User: The target is the MJ1316 RNA cyclic group end recognition domain-containing protein from Desulfurococcaceae.

Target sequence: MGRKRGELENWLRRIVFGGFKNNYVIYIRYRTESDEILKPVPGELIIDLRTGYIYTHNEIIPLHRVEEIRDKNNRVLYKRVKNKG

Starting nanobody, numbered sequentially: EVQLVESGGGLVQPGGSLRLSCAASGRTSRVILMGWYRQAPGKGRELVAGISAFSGNTGYADSVKGRFTISRDNAKNTLYLQMNSLRPEDTAVYYCAFSVALNEDDPTDYKKYWGQGTLVTVSS

Predicted complex (target, then binder):
């Protein structure tokens, strides 16, 4: 089983459909012209989760771009495993 | 090719209620997300509430949670915002927006359509 993919999807479903949006911030890879940074997406901005994508008010984010999920105290609760590139 | 018309704005006292409506027309078959946004004088446009066209799942800005309710009448292509317990800081032009898929295979390929806005003023 792909535990790292299953773990992320489980976290996101819990956040989006379980009523916990306000407790979490998702961090995504975001490429600027010169850098790749972690961009915060507060859970309350997430409208839906469908078929490999996160839907927010102003963008649609592929799940593979999610690096971390943190709580509102900045504690890392989920971190993407990168050892299978 | 999607036209949105907001209505229901006006002057209301603090603690009062208003119901905003957004009537959609045109090509609405591929709507994926709908929402209400607001822009107060001197501020940027911010999300108020959103709803998924497929699941009906909703999201709210912290500042309005528990006071505002977004809903949709699918048969009439109309989006609503019920605003209760209004405060002076809710004063803004309120906009509805629909995100419409341009490509069924890639949901990141979408266009957002905006209404012209409706003014809500909360003042005694």
């Amino acid at each position: 089983m792909g535990r790292k993919r299953g773990e992320l999807e489980n976290w996101l479903r819990r956040i989006v459909f379980g009523g916990f949006k306000n407790n979490y911030v998702i961090y995504i890879r975001y490429r600027t012209e010169s850098d790749e940074i972690l961009k915060p997406v507060p859970g309350e901005l997430i409208i839906d989760l469908r078929t490999g994508y996160i839907y927010t008010h102003n963008e649609i984010i592929p799940l593979h771009r999610v690096e971390e999920i943190r709580d509102k105290n900045n504690r890392v609760l989920y971190k993407r495993v990168k050892n299978k590139g | 090719e999607v036209q949105l018309v907001e209505s229901g704005g006006g002057l209301v006292q603090p603690g009062g209620s208003l119901r905003l409506s957004c009537a959609a027309s045109g090509r609405t078959s591929r709507v994926i997300l709908m929402g209400w946004y607001r822009q107060a004088p001197g501020k940027g446009r911010e999300l108020v509430a959103g709803i998924s066209a497929f699941s009906g799942n909703t999201g709210y800005a912290d500042s309005v949670k528990g006071r505002f309710t977004i809903s949709r009448d699918n048969a009439k292509n109309t989006l609503y915002l019920q605003m209760n317990s209004l405060r002076p800081e809710d004063t803004a032009v309120y906009y509805c927006a629909f995100s419409v898929a341009l490509n069924e295979d890639d949901p990141t390929d979408y266009k957002k359509y905006w209404g012209q806005g409706t003014l809500v003023t909360v003042s005694s």

Advisor: All structures and outcomes here come from computed predictions, not measured affinities.

User: Is binding increased, decreased or unchanged by L33A with S52G?

Advisor: Decreased, in the prediction. The binder's Leu33 packs against target Ile47 and Tyr55, and its Ser52 hydrogen-bonds to target Asp48. The candidate cannot be placed reliably, perhaps because it sheds both hydrophobic bulk and a hydroxyl.

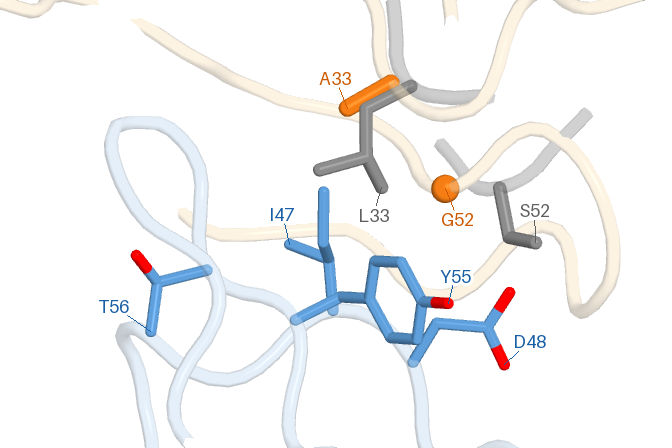
L33A and S52G near target Ile47, Asp48 and Tyr55, with old side chains gray, new ones orange and target residues blue. The close-ups each come from a single predicted structure, whose polar contacts are dashed; the discussion ignores those that don't recur across predictions.

User: How do T58E, D106Y and K112N alter the interaction?

Advisor: The predicted interaction is diminished. The binder's Thr58 and Asp106 only graze the target, while its Lys112 hydrogen-bonds to the backbone of target His57. A shorter asparagine might not reach, but no dependable pose shows which mutation matters.

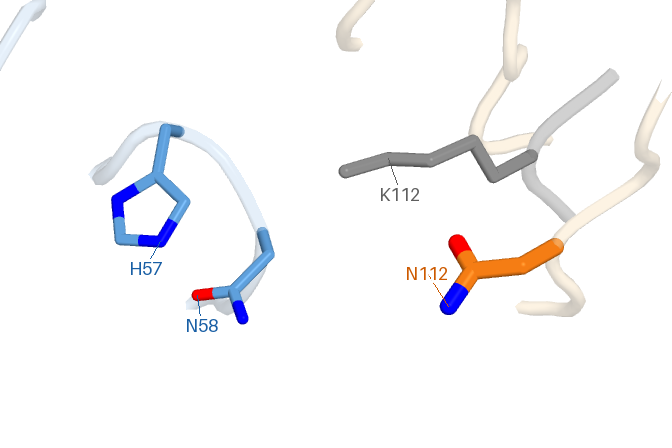
K112N beside target His57 and Asn58.

User: Does T58Y alone make a stronger binder, a weaker one, or no change?

Advisor: Essentially no predicted change, so it is not kept. Threonine brushes target Lys21, and tyrosine adds only a glancing contact with target Ile47.

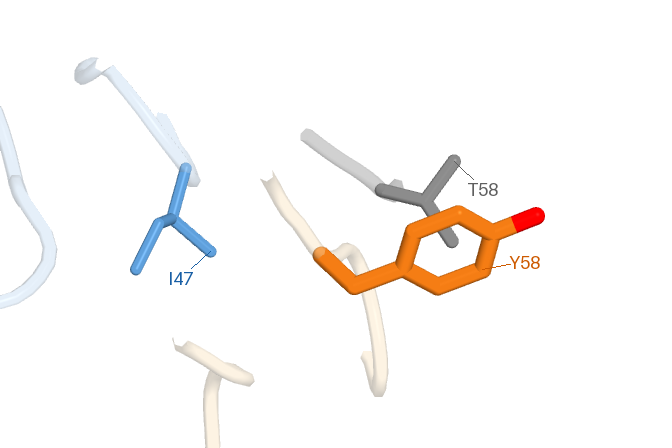
T58Y near target Ile47.

User: Would you say S52T pushes affinity up or down?

Advisor: Down, as modelled, with no trustworthy pose. Threonine retains a hydroxyl, but its extra methyl may disturb serine's close fit against target Asp48 in CDR2.

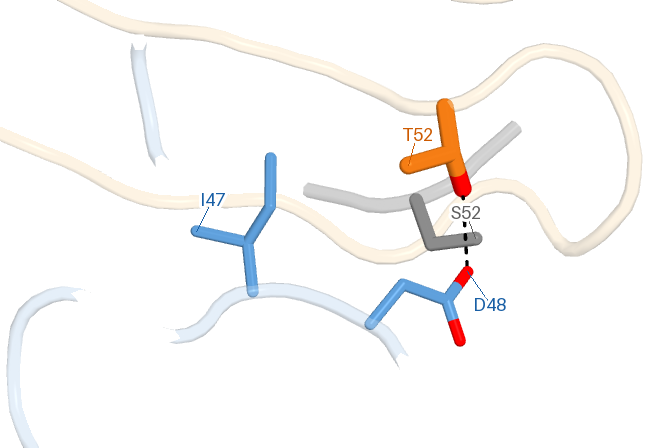
S52T beside target Ile47 and Asp48.

User: How would you classify S55L with P107G?

Advisor: Predicted binding is decreased, and the placement is uncertain. Leucine cannot reproduce binder Ser55's hydrogen bond to target Asp48. Glycine removes the CDR3 proline ring that rests on target Tyr53, Tyr55 and Ile60. Either loss could be responsible.

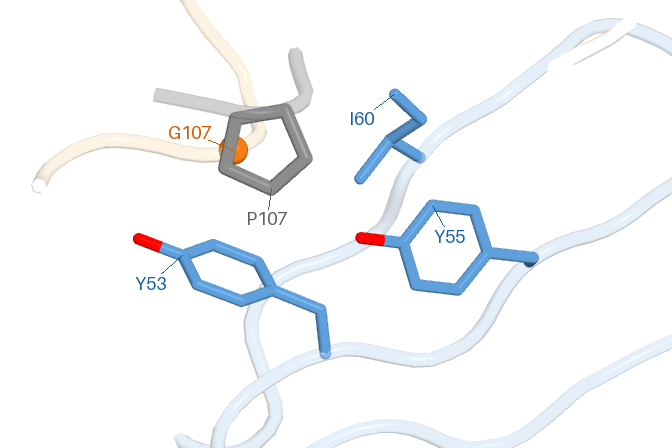
P107G by target Tyr53, Tyr55 and Ile60.

User: What does F54N do to the interaction?

Advisor: It diminishes it in the model. The binder's Phe54 lies against target Arg50, and aromatic faces suit arginine's flat, charged group. Asparagine probably offers too little surface, though its pose is unresolved.

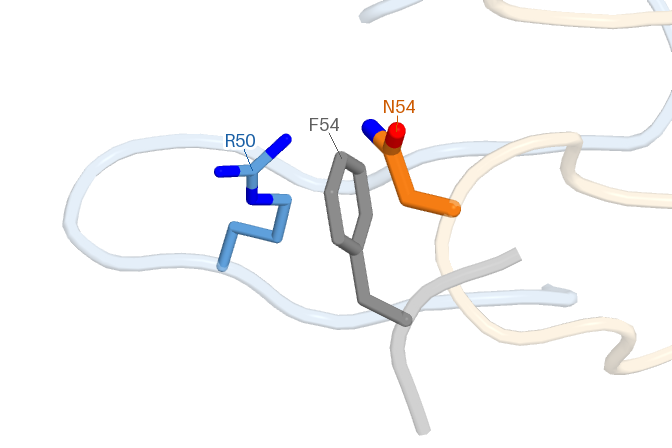
F54N next to target Arg50.

User: Sort S52N with Y110N: stronger, weaker or no change?

Advisor: A weaker predicted binder, without a clear binding mode. Besides altering the serine at target Asp48, this removes binder Tyr110, which packs against target Glu59 and Ile60 and hydrogen-bonds to the backbone of target Asn58. The two effects cannot be separated.

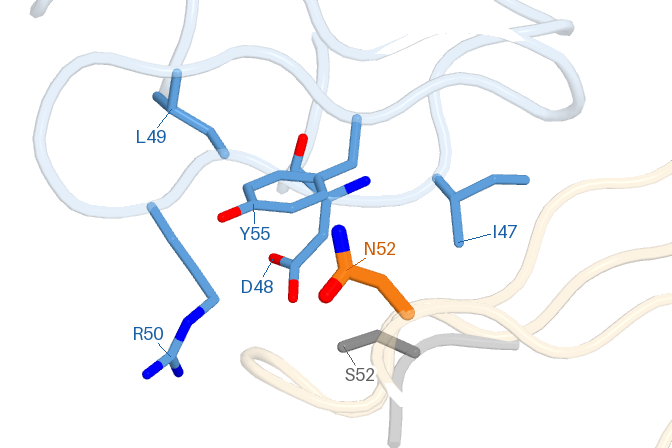
S52N laid onto the earlier design's pose, near target Ile47, Asp48 and Arg50.

User: Which way does T108Y move affinity?

Advisor: Down, by prediction. The binder's compact Thr108 sits against target Tyr53 and Ile60. A tyrosine ring may be too bulky there, although the model cannot settle on a pose.

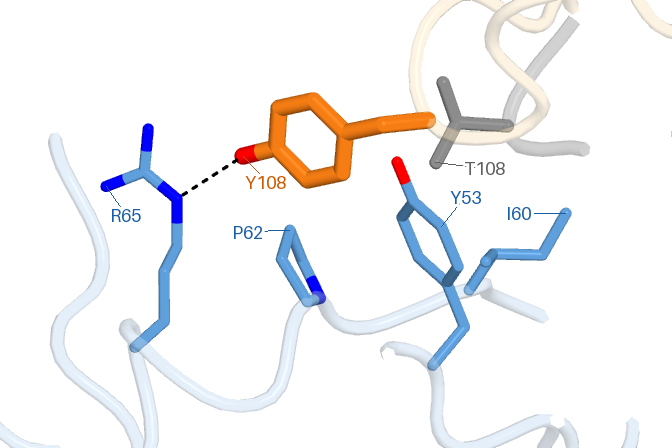
T108Y near target Tyr53, Ile60 and Pro62.

User: Is binding increased, decreased or unchanged with P107I?

Advisor: Decreased, computationally, with no convincing placement. Isoleucine is hydrophobic too, so proline's ring shape or backbone restraint probably matters against target Tyr53, Tyr55 and Ile60. That would also fit the glycine candidate.

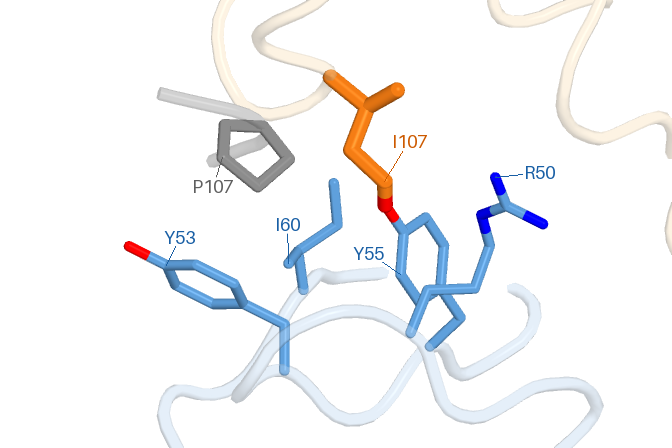
P107I among target Arg50, Tyr53, Tyr55 and Ile60.

User: How do F54Y, D106S and T108R affect the interaction?

Advisor: The modelled interaction is diminished. The mutations add a hydroxyl to the ring at target Arg50, remove a charge skimming target Tyr53, and replace the threonine at target Ile60 with a long cation. Bulk at binder position 108 is again a suspect, but the pose is unreliable and nothing is isolated.

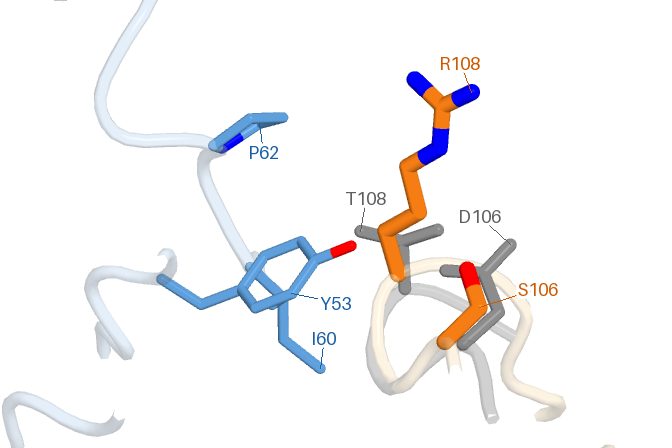
T108R and D106S near target Tyr53, Ile60 and Pro62.

User: Where does G59A fall: stronger, weaker or no change?

Advisor: A stronger predicted binder, and it becomes the current lead. Glycine in CDR2 only brushes target Lys21, whereas alanine packs against target Ile47, plausibly filling a small hydrophobic gap. The binder's Asp62 also gains contact with target Glu44, though their like charges make that a doubtful benefit.

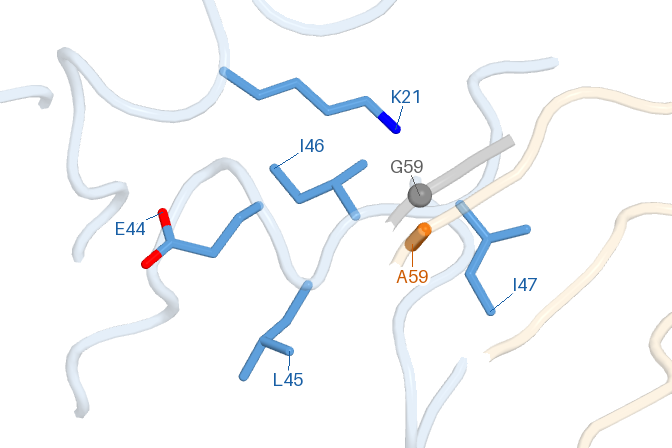
G59A near target Lys21, Glu44 and Ile47.

User: Do F54G, D106L and Y110D take affinity up or down from there?

Advisor: Far down, in the prediction, leaving no credible pose. In the current lead, Phe54 covers target Arg50 and Tyr55, Tyr110 covers target Ile60, and Asp106 is peripheral. Losing both rings is a likely explanation.

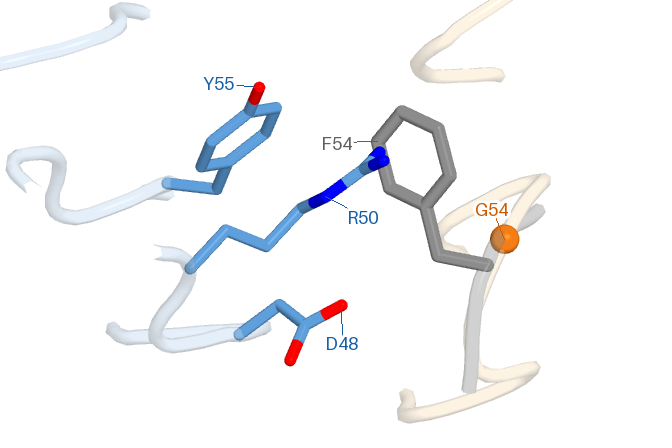
F54G beside target Asp48, Arg50 and Tyr55.

User: Classify the effect of G50A with T58Y.

Advisor: Predicted binding is increased, making this the current lead. The binder's Ala50 packs against target Ile47, which glycine hardly reached, while its Tyr58 keeps threonine's backbone hydrogen bond to target Lys21. Framework Tyr37 gains a hydrogen bond to target His57, and the Ala59 and Asp62 packing fades. T58Y was neutral earlier, which points toward Ala50, although that mutation is never tested alone.

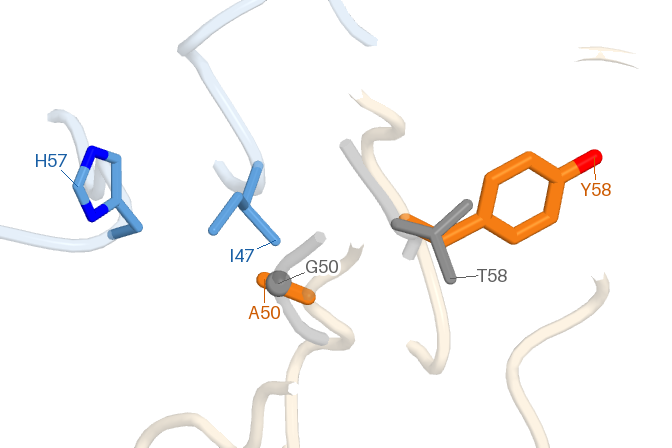
T58Y and G50A with target Ile47 and His57.

User: How does N57S change the interaction?

Advisor: It leaves the predicted interaction about the same and is not kept. Serine preserves asparagine's hydrogen bond to the backbone of target Ile47 and adds one to target Asp48. The contacts do not explain why that brings no gain.

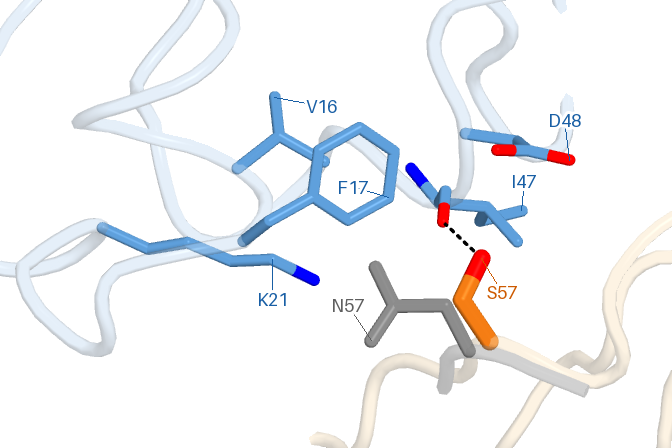
N57S near target Phe17, Ile47 and Asp48.

User: Stronger, weaker or no change for I32Q, F54Y and A59P?

Advisor: A much weaker predicted binder, with no dependable placement. Glutamine makes a light contact with target Tyr55 and Ile60 polar, tyrosine alters the ring at target Arg50, and proline constrains the backbone near target Ile47. Any of them could contribute.

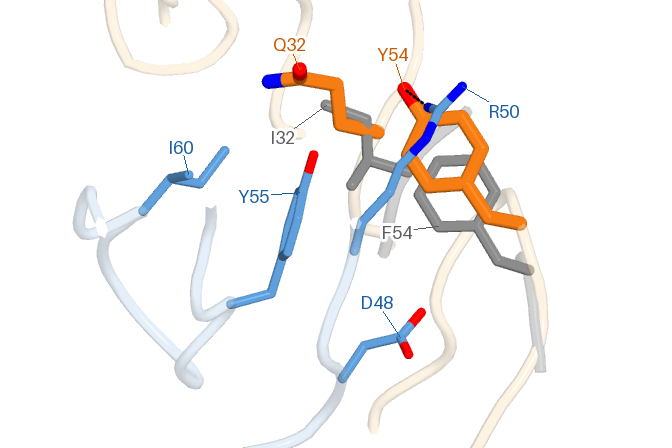
F54Y and I32Q near target Arg50, Tyr55 and Ile60.

User: What is your view of L33V, N57R and D105N: up or down?

Advisor: Up, as computed, and all three join the current lead. The binder's Val33 keeps target Tyr55 but releases target Ile47, and neighboring Ile32 now packs against target Ile60. Its Arg57 trades the hydrogen bond to target Ile47's backbone for packing on target Phe17, possibly a cation–aromatic interaction. Its Asn105 grazes target Tyr53, where aspartate had no steady contact.

Binder Asp62 no longer lies near the like-charged target Glu44, though binder Lys65 loses a hydrogen bond to target Asn22. No single mutation can take the credit.

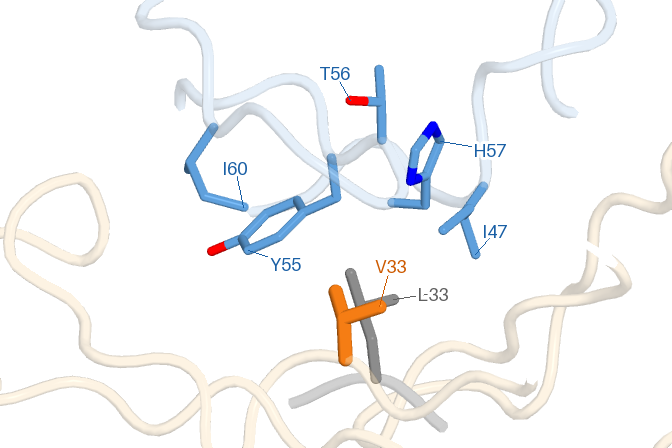
L33V among target Ile47, Tyr55, His57 and Ile60.

User: Is binding increased, decreased or unchanged by I51V, R57H and Y110E?

Advisor: Sharply decreased, in the model. Binder position 51 still just brushes target Ile47, and histidine, like arginine, packs against target Phe17. The binder's Glu110, however, loses tyrosine's hydrogen bond to the backbone of target Asn58 and its packing on target Ile60, and puts negative charge near target Glu59. That looks the likeliest cause, though it is not isolated.

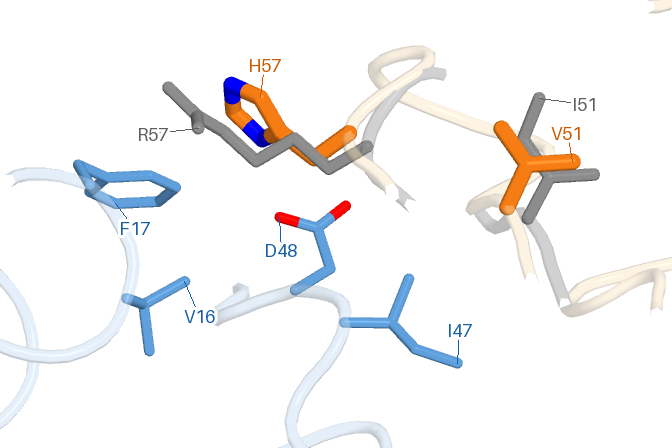
R57H and I51V near target Phe17, Ile47 and Asp48.

User: Which design is best overall?

Advisor: The one carrying L33V, G50A, N57R, T58Y, G59A and D105N. It is predicted to bind far better than the start, with moderate confidence in the interface.

Final sequence: EVQLVESGGGLVQPGGSLRLSCAASGRTSRVIVMGWYRQAPGKGRELVAAISAFSGRYAYADSVKGRFTISRDNAKNTLYLQMNSLRPEDTAVYYCAFSVALNENDPTDYKKYWGQGTLVTVSS

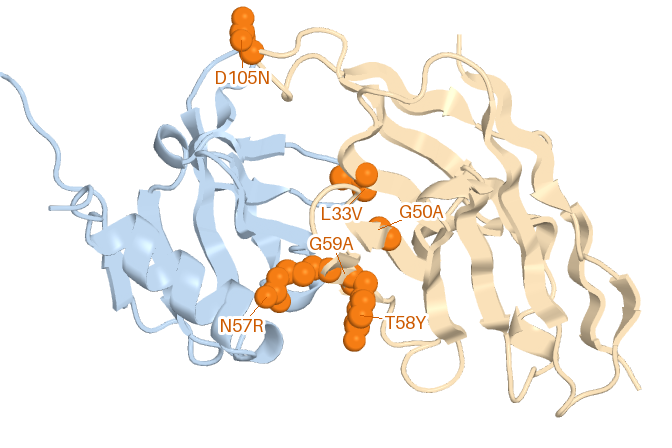
The final complex, target pale blue and binder pale orange, with side chains that differ from the start as orange spheres.

User: What does this target want from a binder?

Advisor: In CDR2, the predictions favor small hydroxyls, Ser52 and Ser55, at target Asp48, and aromatic Phe54 over target Arg50 and Tyr55. Alanines at binder positions 50 and 59 suit the surface around target Ile47. Binder position 57 accepts several polar side chains, with arginine against target Phe17 in the best design.

They also favor covering target Tyr53, Tyr55 and Ile60 with the binder's hydrophobic Ile32 and Val33, rigid Pro107, compact Thr108 and aromatic Tyr110. The binder's Tyr37, Leu47 and Lys112 hold target His57 through packing and hydrogen bonds.

The clearest things to avoid in the binder are enlarging Ser52 or Thr108 and replacing Phe54 or Pro107, since single mutations at each lower predicted binding. Replacing Tyr110 with a smaller polar or acidic residue also looks unfavorable, though that evidence comes only from combined mutations.